The target is an NADPH-dependent FMN reductase from Candidatus Saccharibacteria.

Target sequence: MKIAVIVGSLRNGSYNHVLAHALVERLPAGSEVEWLKLTEIPFVNEDLEAEVPEVVQLAAQQVAEADGLLIVSPEYNRGIPAVTKNIVDWLSRPSTGHPLKGKPVAIAGISSGPIKTMVMQSQLRPVLAHTQAVVLTAPVIALTIGDDNMTASGGVSDVTARHLDAYIAAFMVHVERYTERV

Starting minibinder sequence: GLDEARDLLQQLIRLVDRLQRMVDNGDDDKDEYNKILSQFADTNADFNWEVYLNEDTDDEEDKRLLREYRREFDRKEQQMFRLIAYFDYHN

This is the structural model for those sequences.
């Protein structure tokens, strides 16, 4: 089973990168993981669609070939970070082959604020639904930065660990349910 | 179980009422606001966990109740987001 991963932060070692790794570690043995590289992806621009940049083509191919997509993103200004929205926008374009159509997707996030990432997730779900992605609605992983949840080194509390385990189990069921229908 | 999901829905309703009262009274207590937001996020996560645990039931009454709780939770969640936007704009 192949899982594509988008981390909605460009900074190496961000808490969302740490969360993404914690989730990926829980995938079944033998799972293939494809991390999308966002640092060189330009903003969506219709002028670029005549000759789609290679980095965008690679990202689209990684998503198209994946059985499921995991998006792990922070929340900026009660919203979807620009880098997260941008890659979703590219993947919605005909020029990238609509790789989100029918794709099983799950969203997770960690932030410093008390709302965690709940506003970001609530905005991203209808965006992804419009791209015809099939988004996992429950359970939800939305965390706040702190030693009682997840440390910078990736240590998690027993409660958080159980929630991450259940989330990945639910995501795998979700992927299996929708992979053969596309 | 479903009793837990119902209790979490009531918890969300109380959080919505608390923030609504702050807004109505012009209360800009940042510490209380942040506490409500944290409790909302935890309540949301716990509710979605209970949905996951119960969504594969064969009991038709349980299916009906779960759907009703999800609809009500969604409505209250949207109300909470609107209150958050209002509070942020005015404070």
């Amino acid at each position: 089973m192949k899982i594509a991963v988008i981390v909605g932060s460009l900074r190496n070692g961000s808490y969302n990168h740490v969360l993404a790794h914690a989730l990926v570690e829980r995938l079944p043995a033998g799972s293939e993981v494809e991390w999308l590289k966002l640092t060189e992806i330009p903003f969506v621009n219709e002028d670029l669609e005549a000759e789609v940049p290679e980095v965008v083509q690679l990202a689209a191919q990684q998503v198209a070939e994946a059985d499921g997509l995991l998006i792990v993103s922070p929340e900026y200004n009660r919203g979807i970070p620009a880098v997260t929205k941008n890659i979703v926008d590219w993947l919605s374009r005909p020029s990238t082959g609509h790789p989100l159509k029918g794709k099983p997707v799950a969203i997770a996030g960690i932030s410093s604020g008390p709302i965690k990432t709940m506003v970001m997730q609530s905005q991203l779900r209808p965006v992804l639904a419009h791209t015809q992605a099939v988004v996992l609605t429950a359970p939800v992983i939305a965390l706040t930065i702190g030693d009682d949840n997840m440390t910078a080194s990736g240590g998690v509390s027993d409660v958080t660990a159980r929630h991450l385990d259940a989330y990945i189990a639910a995501f795998m069921v979700h992927v299996e349910r929708y992979t053969e229908r596309v | 179980g479903l009793d837990e999901a119902r209790d979490l829905l009531q918890q969300l309703i109380r959080l919505v009422d608390r923030l609504q009262r702050m807004v109505d009274n012009g209360d800009d207590d940042k510490d209380e606001y942040n506490k409500i937001l944290s409790q909302f996020a935890d309540t949301n996560a716990d509710f979605n966990w209970e949905v996951y645990l119960n969504e594969d039931t064969d009991d038709e009454e349980d299916k009906r109740l779960l759907r009703e709780y999800r609809r009500e939770f969604d409505r209250k969640e949207q109300q909470m987001f609107r209150l958050i936007a209002y509070f942020d704009y005015h404070n």

All structures and effects described here are computed predictions, not measurements.

What does N48M do in the binder's second helix, where asparagine lies against the target's A138 and V140? The design is predicted to bind much more tightly and becomes the parent sequence. Methionine keeps both neighbors, and its nonpolar side chain probably suits them better than an amide does. Elsewhere, binder S38 reaches target P114 and binder A41 reaches M118, while binder F40 leaves I115.

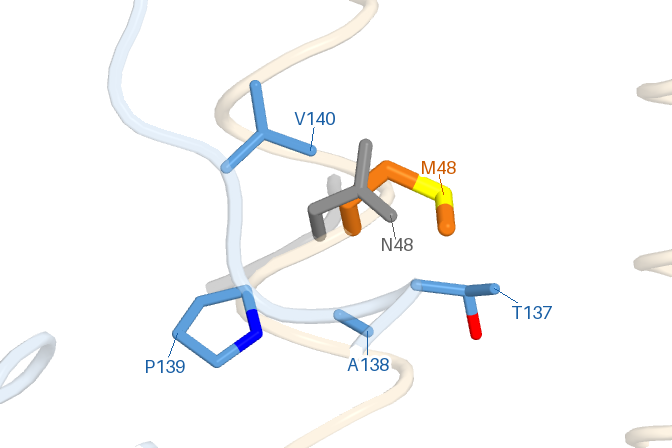
N48M beside target residues T137 to V140, with the old side chain gray, the new one orange and the target blue. The close-ups each come from a single predicted structure, whose polar contacts are dashed; the discussion ignores those that don't recur across predictions.

What about M48L, replacing that methionine against A138 and V140? Predicted binding is about the same, so M48 stays. Leucine touches the same target residues, although the binder's V51 and R70 lose their contacts with A138 and T137. Either hydrophobic side chain seems to serve.

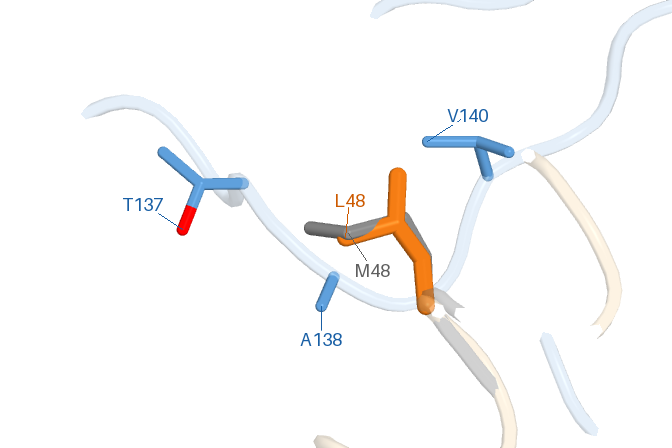
M48L with target T137, A138 and V140.

How does A41K fare, given that the binder's alanine nestles against target I115, K116 and M118? It falls far behind in the prediction, and no reliable bound arrangement emerges. A long, charged side chain probably cannot fit where a methyl group sat.

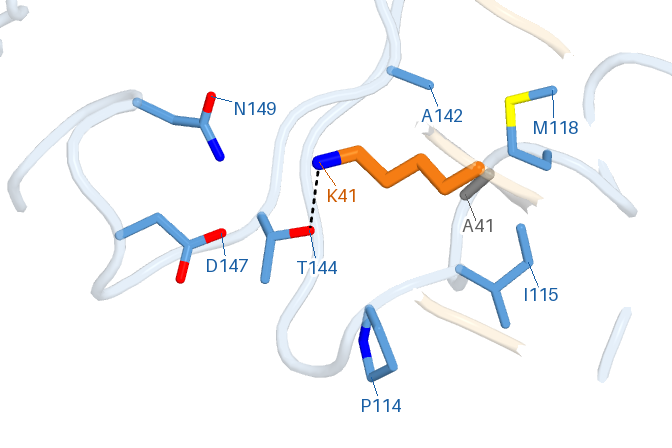
A41K among target residues including P114, I115 and M118.

What happens with Y33W, at a binder tyrosine that hydrogen bonds to target R78? Predicted binding is weaker. Tryptophan finds no lasting partner, and new contacts from binder F40 to M118 and binder M80 to I115 do not compensate. The tyrosine's hydroxyl may be what counts.

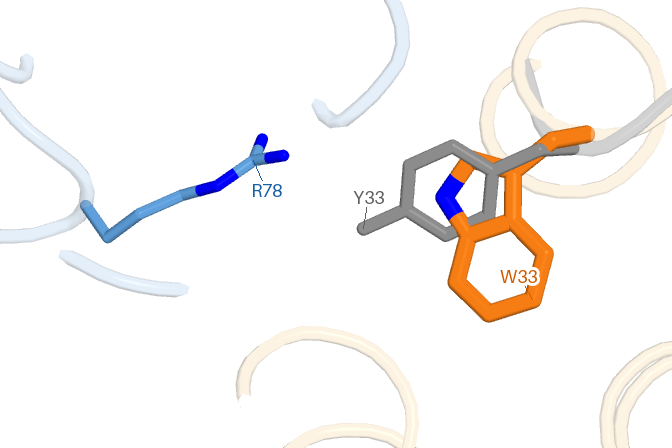
Y33W with target R78.

What do A45M, W49F and E77M do together? In the parent sequence, A45 only grazes target M118 and V140, W49 rests on P139, H163 and A166, and E77 in the third helix brushes S122. The design outperforms its parent in silico, and all three mutations carry forward.

M45 reaches target V140, I141, L143 and H163, F49 keeps H163 and A166, and M77 meets M118. The binder also gains a hydrogen bond from D46 to H163, plus contacts from F40 to M118 and Y52 to A166. Fuller coverage of nonpolar surface is a plausible reason, though no single mutation can take the credit.

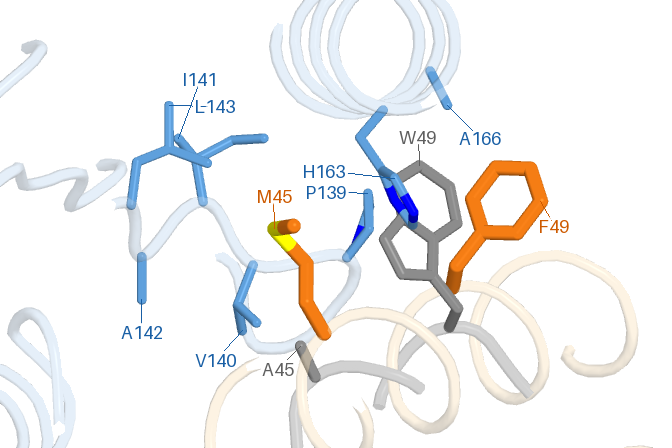
W49F and A45M with target residues including V140, I141, L143, H163 and A166.

What follows from S38I and F40R, where the binder's serine touches target P114 and its phenylalanine touches M118? The pair is predicted to be very harmful, leaving no dependable model of the complex. Isoleucine may crowd P114, or arginine may bring charge onto a greasy surface.

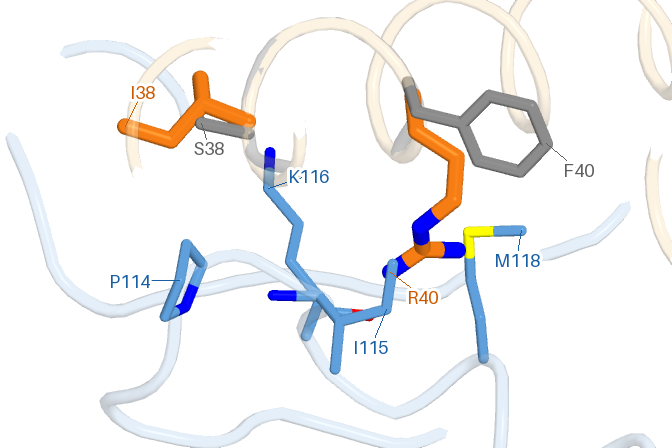
F40R and S38I laid onto the parent's pose, with target P114, I115, K116 and M118.

Does R71A matter, at a third-helix arginine with no consistent target contact? It is predicted to be harmless but brings no gain, so the parent sequence stands. Alanine makes no steady contact either.

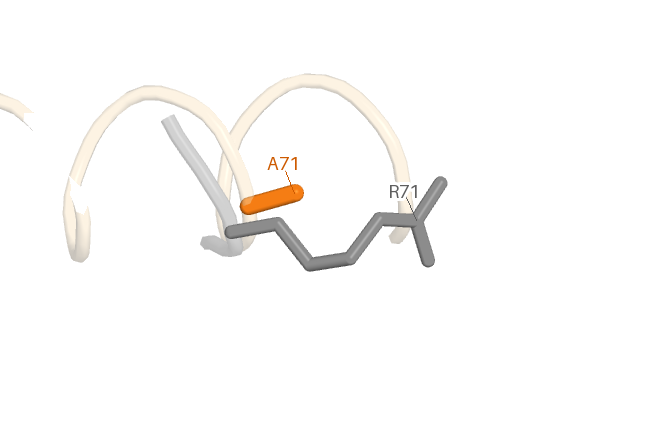
R71A, with no target residue near enough to show.

And D28S, in a binder loop that does not engage the target? Predicted binding hardly moves, and D28 stays. Serine also sits clear of the interface, which probably explains the indifference.

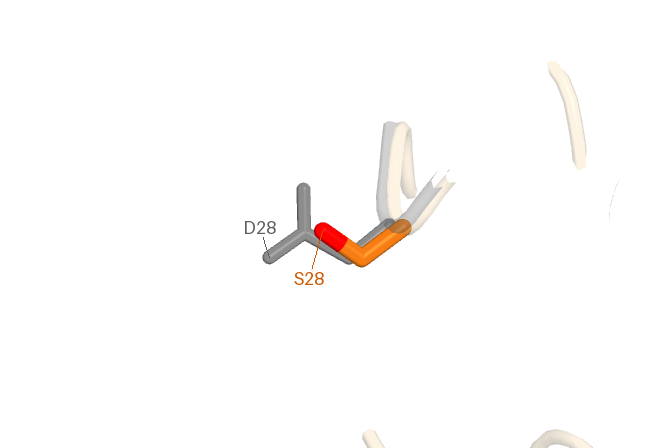
D28S, with no target residue in range.

What about N54H, at a second-helix asparagine without a stable target partner? The design comes out level in the prediction and is not kept. Histidine finds no partner either.

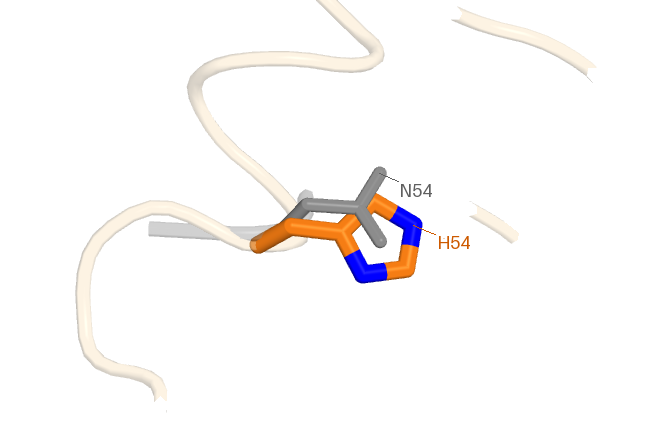
N54H, too far from the target for any of its residues to appear.

How do D7R and F73A fare, in the binder's first and third helices, where neither residue holds on to the target? This design is predicted to bind more tightly and becomes the parent sequence. Neither new residue makes steady contact, but binder Q78 gains a hydrogen bond to target S122. The helices may settle differently, though the contacts do not reveal how, or which mutation is responsible.

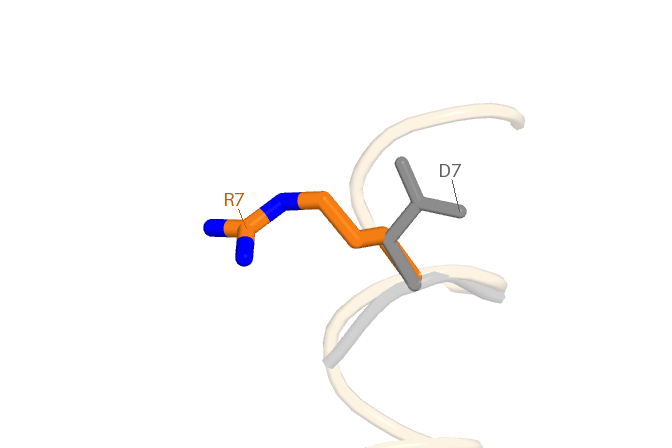
D7R, with no target residue close by.

What is the effect of Y33K with N44G, replacing the binder's hydrogen-bond partner for target R78 and an asparagine that leans on M118? The design underperforms in silico. Both positions lose contact, binder F40 and A41 slip off M118, and the Q78 bond to S122 disappears. Lysine may be repelled by the target's arginine, and glycine may loosen the helix, but their effects cannot be separated.

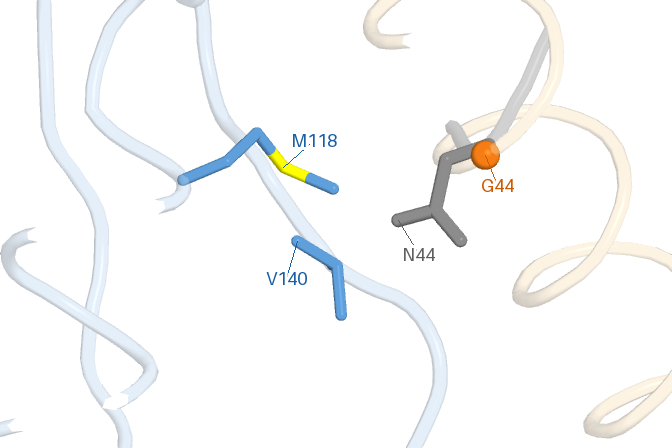
N44G with target M118 and V140.

What if F49T, Y52M and M77L are combined? The binder's F49 covers target H163 and A166, Y52 spans A138, P139, A166 and A170, and M77 touches M118. Predicted binding is much weaker. T49 only skims the target helix, M52 gives up A138 and P139 while adding A169, and L77 moves to T137 and V140. Binder M45 loses V140, and Q78 loses S122. Removing both aromatic rings plausibly leaves this surface poorly covered, although M77L may contribute.

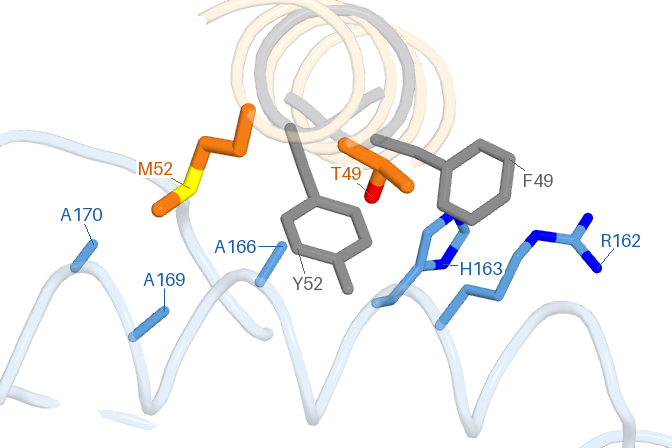
Y52M and F49T, with the old binder laid onto the new pose, beside target R162, H163, A166, A169 and A170.

How about L37R, D42E and Y52E? Binder L37 sits against target P114 and I115, D42 forms a salt bridge with K116, and Y52 covers the alanine-rich patch around P139. The design is predicted to bind far more weakly, with no trustworthy placement on the target. D42E preserves its charge, so the likelier culprits are the charges introduced at nonpolar contacts.

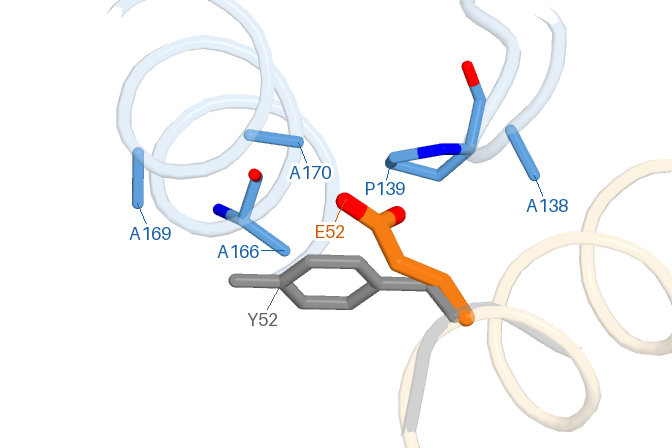
Y52E laid onto the parent's pose, with target A138, P139, A166, A169 and A170.

What does A41N do to the alanine tucked against target I115, K116 and M118? It comes out behind in the prediction. Asparagine touches P114, I115 and M118 and hydrogen bonds to the backbone of I115 and A142, but binder M45 loses V140 and H163. Together with A41K, this suggests a tight spot where extra bulk can cost more than new hydrogen bonds return.

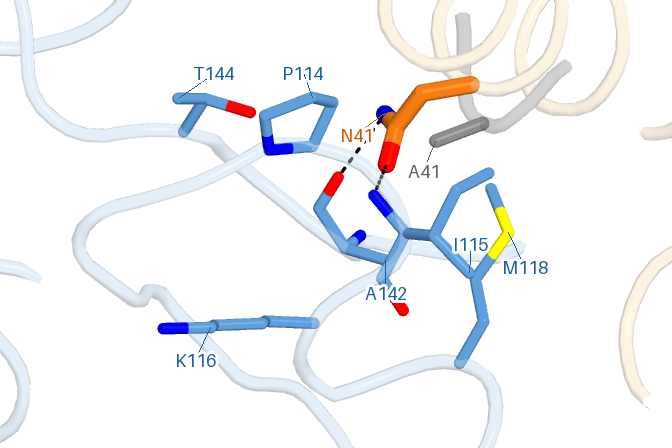
A41N with target residues including I115, M118 and A142.

What changes with D46S, at the binder aspartate that hydrogen bonds to target H163? Predicted binding is essentially unchanged, and the parent sequence is retained. Serine only just reaches the histidine, so that bond appears to contribute little.

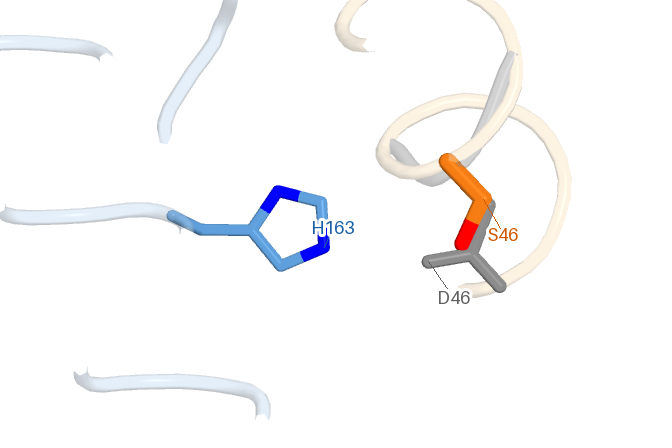
D46S with target H163.

How do N34D, M45I and M48Q work together? Binder N34 touches target P114, M45 contacts V140, I141, L143 and H163, and M48 lies over A138 and V140. The combination is predicted to be very harmful. D34 keeps P114, but I45 touches only A142, Q48 retains only V140, and the binder's D46 bond to H163 goes. Isoleucine probably lacks methionine's reach, and glutamine restores polarity where hydrophobic residues did well, though neither is tested alone.

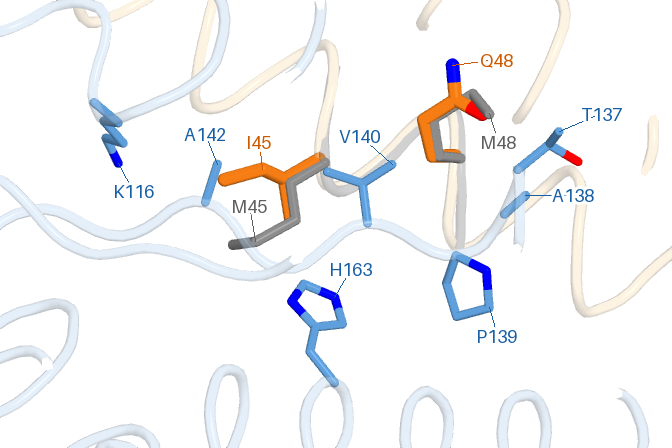
M45I and M48Q with target residues including A138, V140, A142 and H163.

What does S38G do, at the binder serine next to target P114? The design performs about as well as its parent in silico, and S38 remains. Glycine has only glancing contact with P114 and K116, suggesting that the serine side chain adds little.

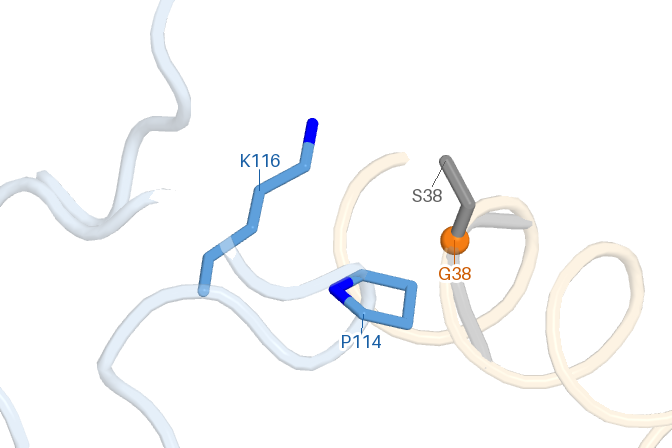
S38G with target P114 and K116.

What comes of S38T, F49E and Q78D, where binder S38 touches target P114, F49 lies on H163 and A166, and Q78 hydrogen bonds to S122? The design is predicted to bind more weakly. T38 scarcely meets P114, D78 loses S122, and E49 hydrogen bonds to H163 but leaves A166. Binder M45 also loses V140, and Y52 loses A166. The new bond probably cannot replace the ring's coverage, though the other mutations may share the blame.

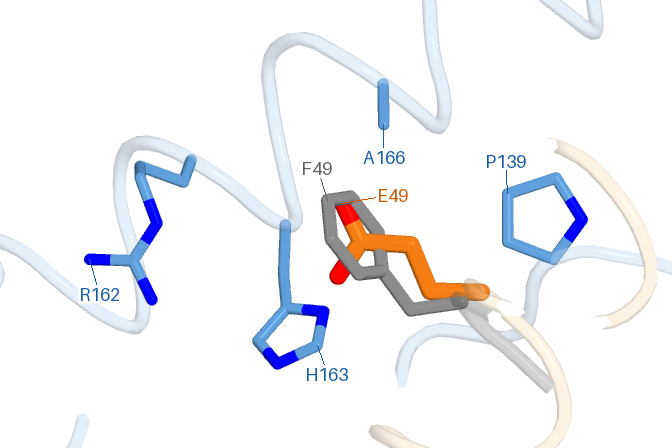
F49E with target P139, R162, H163 and A166.

The best design overall carries D7R, A45M, N48M, W49F, F73A and E77M. It is predicted to bind much more tightly than the starting sequence, with a confidently modelled interface.

Final sequence: GLDEARRLLQQLIRLVDRLQRMVDNGDDDKDEYNKILSQFADTNMDFMFEVYLNEDTDDEEDKRLLREYRREADRKMQQMFRLIAYFDYHN

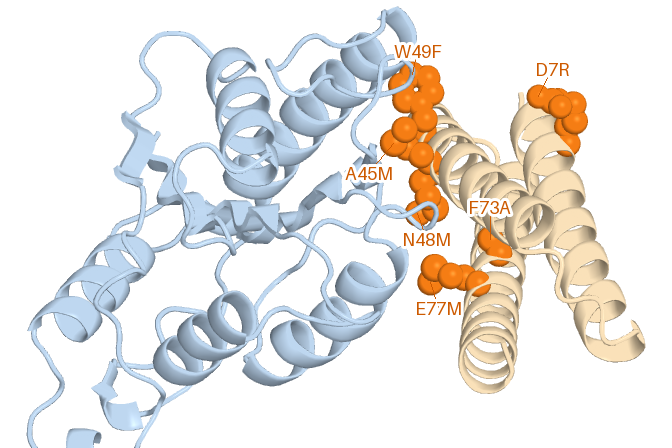
The final complex, with the target pale blue, the binder pale orange and the mutated side chains as orange spheres.

Against this target, the predictions favor a largely hydrophobic face on the binder's second helix, supported by its third. The clearest preference is for methionine or leucine at binder position 48, over target A138 and V140. Evidence from combined mutations also favors a long methionine at 45, reaching toward I141 and L143, and aromatic rings at 49 and 52, covering P139, H163, A166 and A170. Around target I115 and M118, the best model keeps a small alanine at 41, flanked by the binder's L37, F40, N44, M77 and F81.

Polar partners complete the interface. Tyrosine is favored at binder position 33, facing target R78. The salt bridges from binder D88 to R78 and D42 to K116 persist, though neither is tested in isolation, while the D46 hydrogen bond and the S38 side chain look dispensable. The predictions argue against enlarging position 41, putting charged or polar groups on the hydrophobic contacts, and trading nonpolar coverage for an extra hydrogen bond.